# Reading a nanobody interface on ParE

A loop phenylalanine, flanked by a methionine and the face of a helix, marks this binding site on the plasmid stabilization system protein ParE from Hyphomicrobiales. The binder is a 118-residue nanobody. All structures and binding effects here are predicted by computer rather than measured in a laboratory.

Target sequence: MKVTVSPDAREYITTEGRYLRARHPGAARQFLDDVKKLRQALSQFPEMGRQTDEMPAPGVLRFVMGSYLVDYEVGEDEVVILKMRHGRQRPPSVEIEDDFDYEDDASRRFDGP

Starting nanobody: EVQLVESGGGLVQAGGSLRLSCAASGFTDIFYAIGWYRQAPGKQRVVVASIFSGGGTNYPDSVKGRFTISRDNAKNTVYLQMNSLKPEDTAVYYCAKGDLGAGEVDHWGQGTQVTVSS

A model of the two together, with the target as the first chain:
């Protein structure tokens, strides 16, 4: 099954990969390798995620990839990775508004040792 | 290195419930599945529940609605809750692990007997 990455998810992956590379190059390589493995796994097992109360949209599932939450949609002939985000924040209480409540994510990006 | 240890099997009356446990340790993969399989005497081993590392679950129609697989990450343990048990559920139940990339089971537990009396 074909796996497509949305523009929003691609932007997150690029930004997170760049953030990690500047601080922990080994972690950056692992993150990008995990994204590659995620696409391979979704191609074979599109139902490997679960539906959650925090994102109750028809046909949308969530896969927990380490510290990351991956939201994706399963279509007839393809899987679309819709969004990726870090899972340290509280889950959204409203499906749309909570999707961009990442205030602690900004803290994590600039939280040095 | 991978260890899968089943427990919780036993004898139970038809209509009753039983909870199986699989302590699963010794691996660091994040793209895997843990499954419960069963084998009745003279039959092939078949899957009855699976849980992906990402939390998704899958069941065949024969047990859907009666069996629930779940995971407690803090205990590295996968559970199979079996409700409304029938004599045809009598089997040896096995815990199994598979790498999602390989598409095959790569480790099996020793099995635990479940017997459902009428």
């Amino acid at each position: 099954m074909k796996v497509t990455v949305s523009p929003d998810a691609r932007e997150y992956i690029t930004t997170e990969g760049r953030y990690l590379r500047a601080r922990h190059p080994g972690a950056a390589r692992q993150f990008l390798d995990d994204v590659k493995k995620l696409r391979q796994a979704l191609s074979q097992f599109p139902e490997m995620g679960r539906q959650t109360d925090e994102m109750p949209a028809p046909g949308v599932l969530r896969f927990v990839m380490g510290s990351y939450l991956v939201d994706y949609e399963v279509g007839e002939d393809e899987v679309v990775i819709l969004k990726m985000r870090h899972g340290r924040q509280r889950p959204p209480s409203v499906e749309i508004e909570d999707d961009f409540d990442y205030e602690d994510d900004a803290s994590r990006r600039f939280d040095g040792p | 290195e991978v260890q899968l240890v089943e427990s919780g099997g036993g004898l139970v009356q038809a209509g009753g419930s039983l909870r199986l446990s699989c302590a699963a340790s010794g691996f660091t993969d994040i793209f895997y599945a843990i499954g419960w399989y069963r084998q009745a005497p003279g039959k092939q081993r078949v899957v009855v529940a699976s849980i992906f590392s990402g939390g998704g679950t899958n069941y065949p129609d024969s047990v859907k609605g009666r069996f629930t697989i779940s995971r407690d990450n803090a205990k590295n343990t996968v559970y199979l809750q079996m409700n409304s048990l029938k004599p045809e559920d009598t089997a040896v139940y096995y815990c199994a692990k598979g790498d999602l990339g390989a598409g095959e089971v790569d480790h099996w537990g020793q099995g635990t007997q479940v017997t459902v009396s009428s």

Numbering runs sequentially along each chain and follows no antibody scheme. Every change is made in the binding loops (CDRs) of the parent, the best nanobody so far.

## Gly56 to Tyr, Gly101 to Leu

Gly56 in CDR2 shares a backbone hydrogen bond with target Met48, and Gly101 in CDR3 grazes target Gln44. How would binding shift with Tyr and Leu in their places?

It would likely weaken, so the parent stays. The design has no reliable placement on ParE, leaving its contacts unknown. Bulky side chains may crowd spaces that the glycines fit.

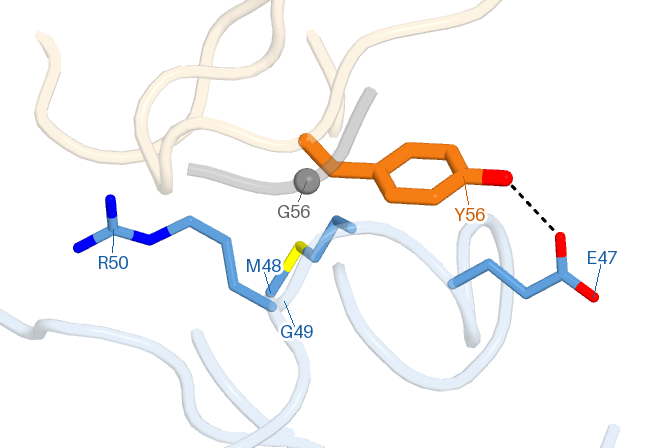
Gly56 to Tyr, with the old residue gray, the new one orange, and target Glu47, Met48, Gly49 and Arg50 blue. The close-ups each come from a single predicted structure, whose polar contacts are dashed; only those that persist from model to model count as bonds in the text.

## Phe52 to Leu, Gly56 to Ala

In CDR2, Phe52 rests on target Phe45 and Met48, while Gly56 bonds to that methionine's backbone. Would Leu52 and Ala56 compromise the nanobody's hold?

Yes, they likely would, and the parent is kept. No dependable complex emerges. Leucine is hydrophobic but may cover this patch less well than a flat ring.

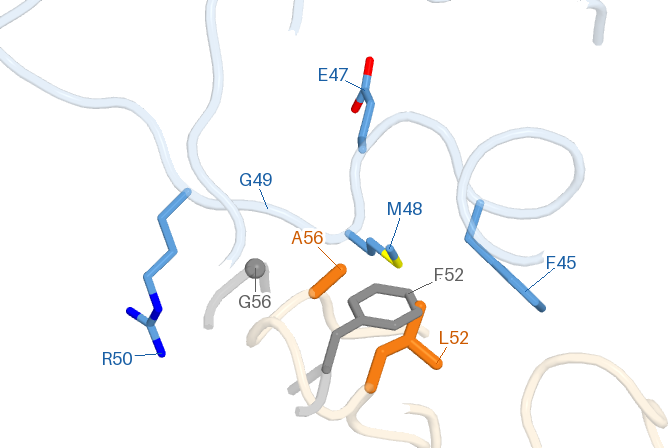
Phe52 to Leu and Gly56 to Ala beside target Phe45, Glu47 and Met48.

## Phe31 to Arg, Gly56 to Val

Phe31 in CDR1 nestles among target Asp34, Lys37, Leu38, Phe63 and Met65, and Gly56 bonds to target Met48. With Arg31 and Val56 as the only differences, would binding remain the same?

No, it is predicted to decrease, with no clear docking position. Arginine plausibly brings charge into a largely oily pocket, though valine may contribute.

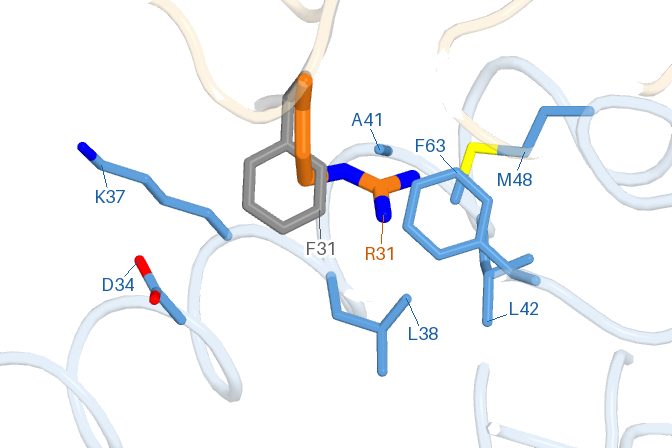
Phe31 to Arg, overlaid on the parent's pose, near target Asp34, Leu38 and Phe63.

## Phe31 to Ile, Phe52 to Tyr

Phe31 fills the pocket around target Leu38 and Phe63, and Phe52 covers target Phe45 and Met48. How would binding respond to Ile31 and Tyr52?

It would probably weaken, and the modelled arrangement is uncertain. Isoleucine may underfill the pocket, or tyrosine's hydroxyl may lack a partner.

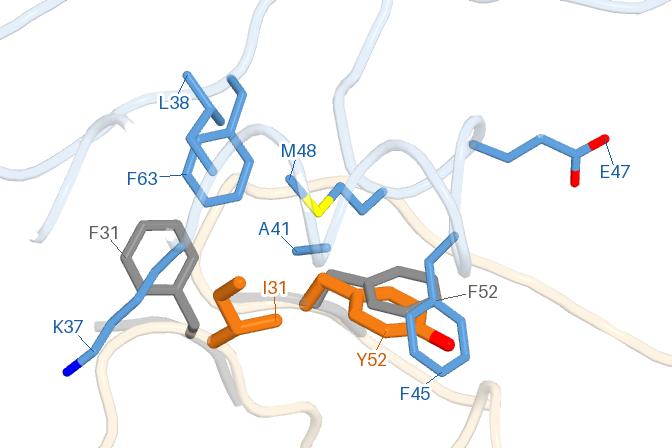
Phe31 to Ile and Phe52 to Tyr, overlaid on the parent's pose, with target Leu38, Phe45, Met48 and Phe63.

## Gly54 to Gln, Gly56 to Ala

Gly54 in CDR2 skims the target loop from Met48 to Arg50 and the strand from Arg62 to Val64. Gly56 bonds to target Met48. Would Gln54 and Ala56 compromise the hold?

Unlikely; the hold would probably tighten greatly, and this design becomes the parent. Gln54 lies against target Phe63 and Val64, hydrogen-bonds to the backbone of Val64, and uses its own backbone to bond with target Arg50. Ala56 gives up the Met48 bond and only brushes the loop, while binder Ile30 loses its packing against target Asp34.

The contacts suggest that glutamine helps by bridging loop and strand, although neither change is tested alone. Since Ala56 is tolerated here, Leu52 looks the likelier liability in their earlier pairing.

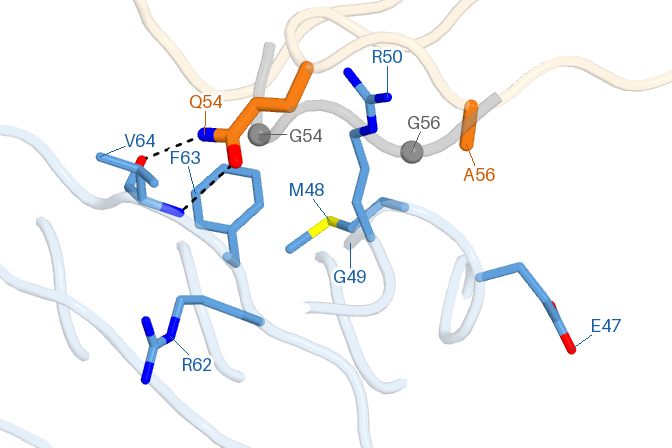
Gly54 to Gln and Gly56 to Ala with target Met48, Arg50, Phe63 and Val64.

## Phe52 to Ile, Ala102 to His

Phe52 leans on target Phe45 and Met48, whereas Ala102 in CDR3 just reaches target Gln44. If Ile52 and His102 were the only differences, would binding stay the same?

No, it is expected to fall sharply. No trustworthy complex forms in the model. Losing the ring is a plausible cause, but histidine's effect cannot be separated.

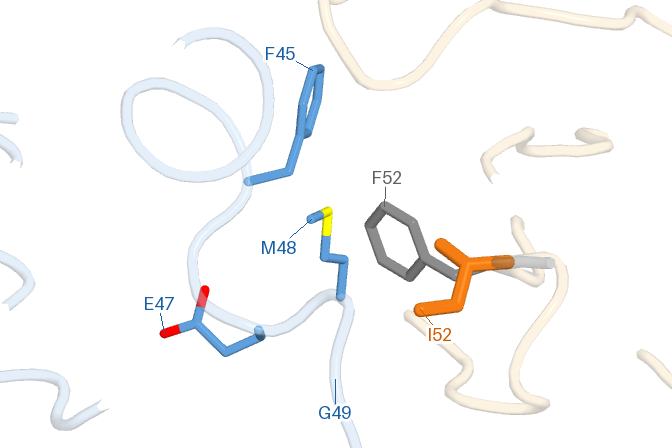
Phe52 to Ile, placed on the parent's pose, near target Phe45 and Met48.

## Phe31 to Leu, Gly101 to Met

Phe31 sits against target Leu38, Phe63 and Met65, and in this parent the backbone of Gly101 hydrogen-bonds to target Gln44. How would binding shift with Leu31 and Met101?

It would likely weaken greatly, and the nanobody's position becomes uncertain. The pocket may need aromatic shape as well as hydrophobicity, or methionine may disturb CDR3.

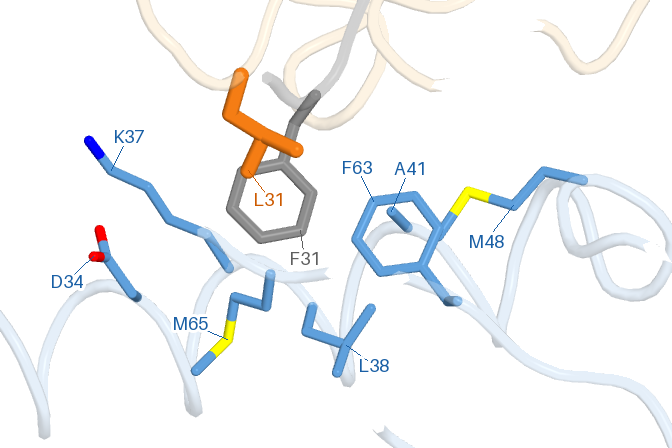
Phe31 to Leu among target Lys37, Leu38, Phe63 and Met65.

## Gln54 to Phe, Leu100 to Phe

Gln54 links target Arg50 with Phe63 and Val64, while Leu100 in CDR3 contacts target Phe45 and Met48. Would phenylalanine at both positions compromise the hold?

Yes, probably. The nanobody shifts, with Phe54 meeting target Ala41, Phe45, Met48 and Phe63, and Phe100 meeting target Gln40 and Ala41. Binder Phe31 gains target Ala41, binder Ala56 gains target Phe45, and binder Asp99 forms a salt bridge with target Lys37. However, the hydrogen bonds of Gln54 vanish, and binder Phe52 leaves target Met48. The new contacts apparently do not repay those losses.

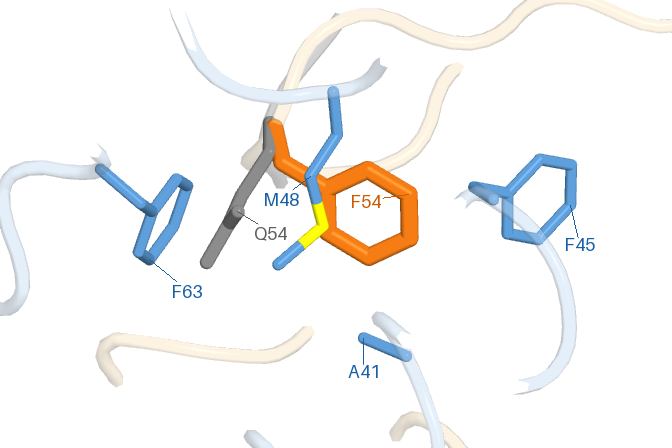
Gln54 to Phe, with the parent laid onto the new pose, beside target Ala41, Phe45, Met48 and Phe63.

## Ile30 to Val, Phe52 to Ile

Ile30 in CDR1 rests against target Met65, and Phe52 against target Phe45 and Met48. With only Val30 and Ile52 differing, would binding remain the same?

No, a large decrease is predicted, without a dependable docking position. Both changes trim hydrophobic side chains and could leave gaps. Ile52 has now fared poorly with different partners, which casts suspicion on it.

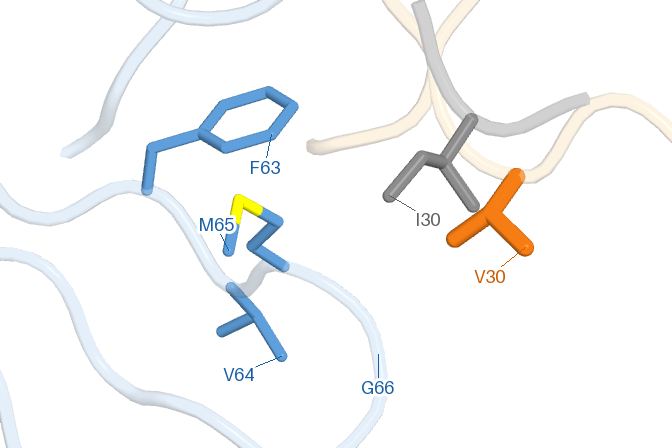
Ile30 to Val, overlaid on the parent's pose, near target Phe63, Val64 and Met65.

## Ser53 to Asn, Gln54 to Leu

Ser53 in CDR2 lightly touches target Phe63, and Gln54 bonds to target Arg50 and Val64. How would Asn53 and Leu54 affect binding?

It would probably weaken severely, and no convincing complex appears. Leucine's side chain cannot hydrogen-bond to the target strand, which may explain the loss, though asparagine could also unsettle CDR2.

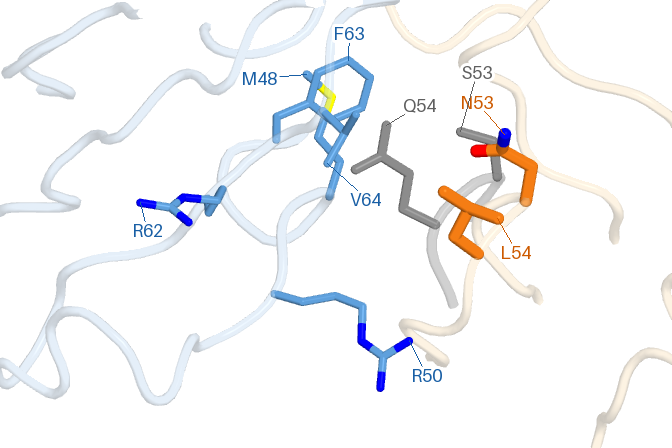
Ser53 to Asn and Gln54 to Leu, placed on the parent's pose, with target Arg50, Phe63 and Val64.

## Phe31 to His, Leu100 to Arg

Phe31 occupies the pocket by target Leu38 and Phe63, and Leu100 covers target Phe45 and Met48. Would His31 and Arg100 compromise the hold?

Yes, very substantially in the prediction, which settles on no reliable arrangement. Both changes put polar groups against oily surfaces, where shedding water is likely to be costly.

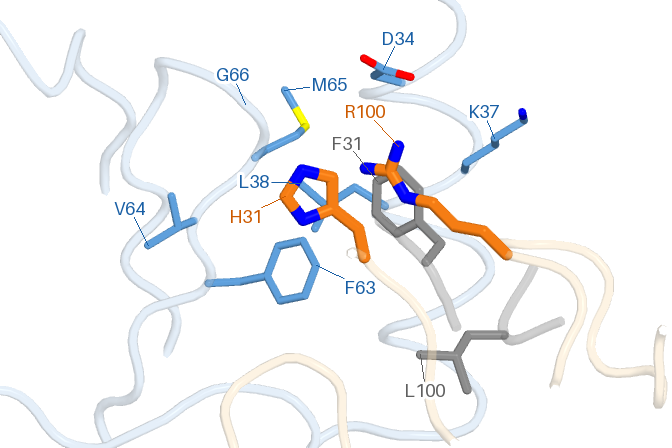
Phe31 to His and Leu100 to Arg, overlaid on the parent's pose, with target Asp34, Leu38, Phe63 and Met65.

## Gln54 to Met, Leu100 to Asp

Gln54 bonds to target Arg50 and Val64, while Leu100 lies on target Phe45 and Met48. If Met54 and Asp100 were the only differences, would binding be unchanged?

No, it would likely drop steeply, and the contacts cannot be assigned. Methionine has glutamine's reach without its amide, and aspartate brings charge to a hydrophobic patch. Either could be responsible.

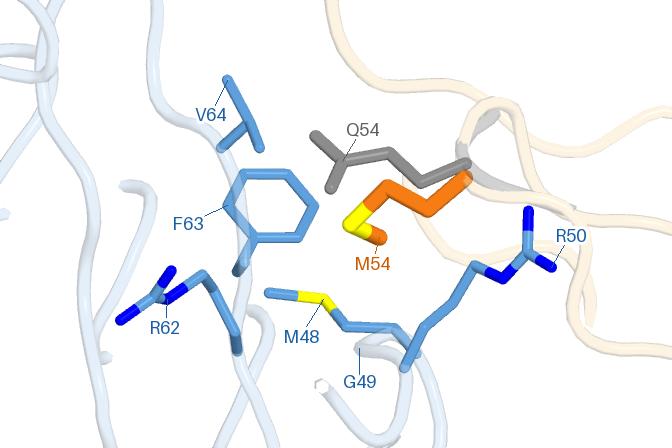
Gln54 to Met, placed on the parent's pose, near target Arg50, Phe63 and Val64.

## Asn58 to Lys, Ala102 to Ser

Asn58 in CDR2 has no lasting contact with ParE, and Ala102 grazes target Gln44. How would binding shift with Lys58 and Ser102?

It would probably strengthen, and both changes pass into the new parent. Lys58 forms a salt bridge with target Glu47, while Ser102 still only grazes Gln44. The long, positive side chain reaching an acidic neighbour is the likelier explanation, though the pairing leaves that unproven.

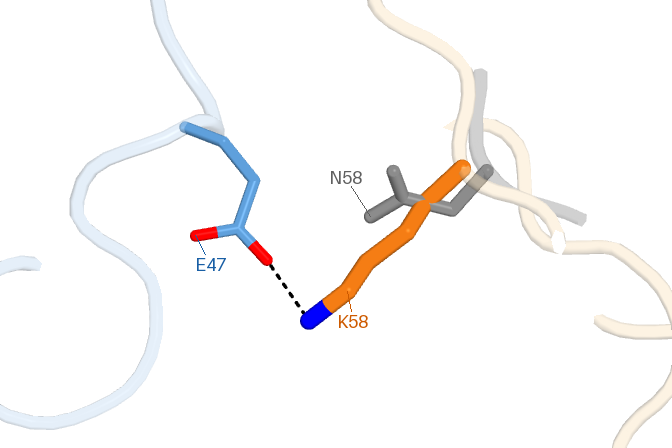
Asn58 to Lys beside target Glu47.

## Phe31 to Gln, Ala56 to Lys

Phe31 is tucked against target Leu38, Phe63 and Met65, and Ala56 skims the target loop from Glu47 to Arg50. Would Gln31 and Lys56 compromise the hold?

Yes, probably by a wide margin, with no credible placement remaining. Glutamine removes the ring from the pocket, and lysine may be too large so close to the loop.

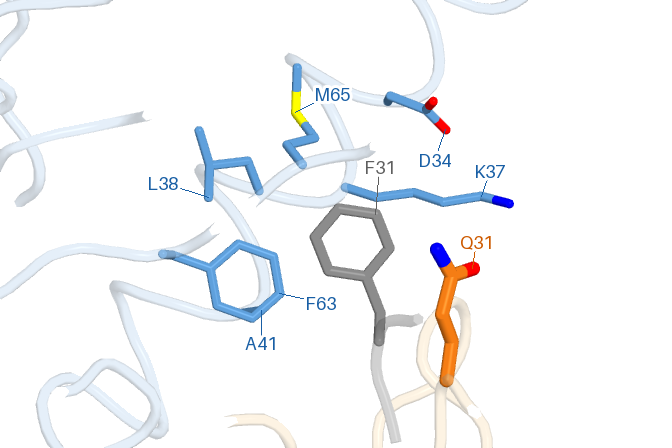
Phe31 to Gln, overlaid on the parent's pose, among target Leu38, Phe63 and Met65.

## Asp29 to Leu, Gly103 to Asp

Asp29 in CDR1 has only a glancing contact with target Lys37, as does Gly103 in CDR3 with target Gln44 and Phe45. With just Leu29 and Asp103 differing, would binding remain the same?

No, it is predicted to decrease greatly, and the complex is poorly defined. Such light contacts do not explain the size of the loss. Charge attraction or glycine's backbone freedom might matter.

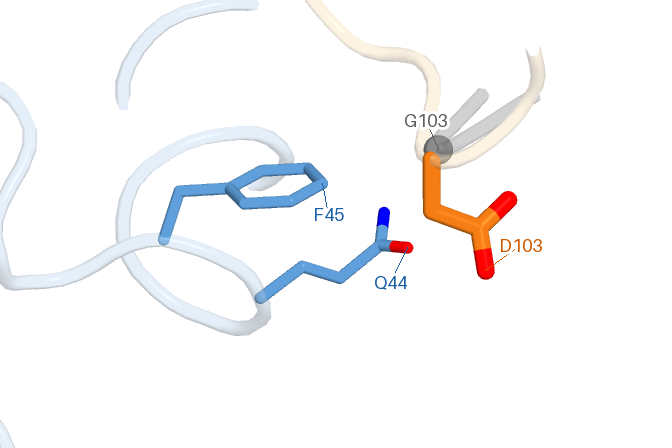
Gly103 to Asp, placed on the parent's pose, near target Gln44 and Phe45.

## Gly101 to Pro, Ser102 to Lys

Gly101 bonds through its backbone to target Gln44, which Ser102 merely brushes. How would binding shift with Pro101 and Lys102?

It would probably strengthen, and both changes are kept. Pro101 preserves the hydrogen bond and settles against Lys37, Gln40 and Ala41 on the target helix, while Lys102 hardly touches Gln44. Proline may help by adding contact surface and stiffening CDR3, though lysine could share the credit.

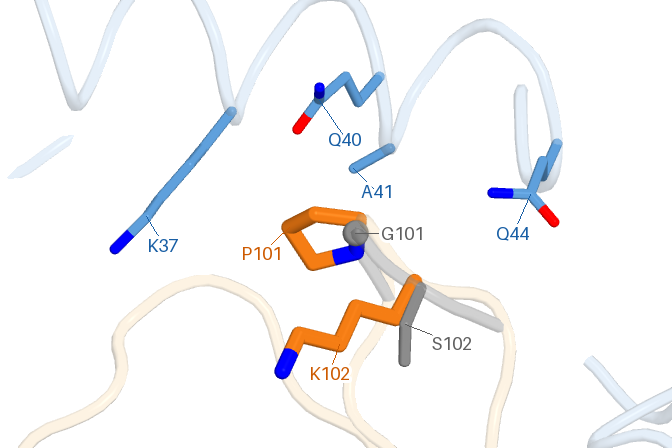
Gly101 to Pro and Ser102 to Lys, with the parent laid onto the new pose, beside target Lys37, Gln40, Ala41 and Gln44.

## The resulting nanobody

The best design overall carries Gly54 to Gln, Gly56 to Ala, Asn58 to Lys, Gly101 to Pro and Ala102 to Lys. It is predicted to bind far better than the start, and its interface is modelled with confidence.

Final sequence: EVQLVESGGGLVQAGGSLRLSCAASGFTDIFYAIGWYRQAPGKQRVVVASIFSQGATKYPDSVKGRFTISRDNAKNTVYLQMNSLKPEDTAVYYCAKGDLPKGEVDHWGQGTQVTVSS

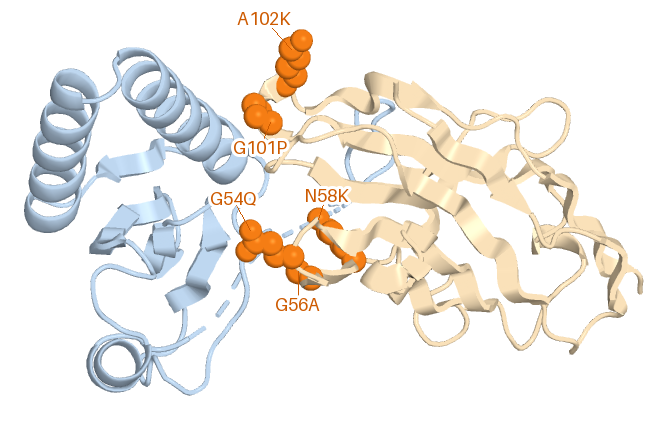
The whole final complex, with ParE pale blue, the nanobody pale orange, and side chains that differ from the start as orange spheres.

## What ParE wants from a binder

The predictions favor a hydrophobic core. Binder Phe31 fills the pocket around target Leu38, Phe63 and Met65, with binder Ile30 alongside, while binder Phe52 and Leu100 cover target Phe45 and Met48.

Around that core, they favor a glutamine at binder position 54 to bond with the backbone of target Val64, a positive side chain at 58 to meet target Glu47, and a proline at 101 to fit the helix while keeping the bond to target Gln44. Binder position 56 appears best kept small, whereas 102 accommodates Ala, Ser or Lys.

Because the changes come in pairs, the cautions are inferences. The predictions argue against replacing either of the binder's core phenylalanines, even with similar residues, and against charge at 100, a hydrophobic side chain at 54, or Leu29 combined with Asp103.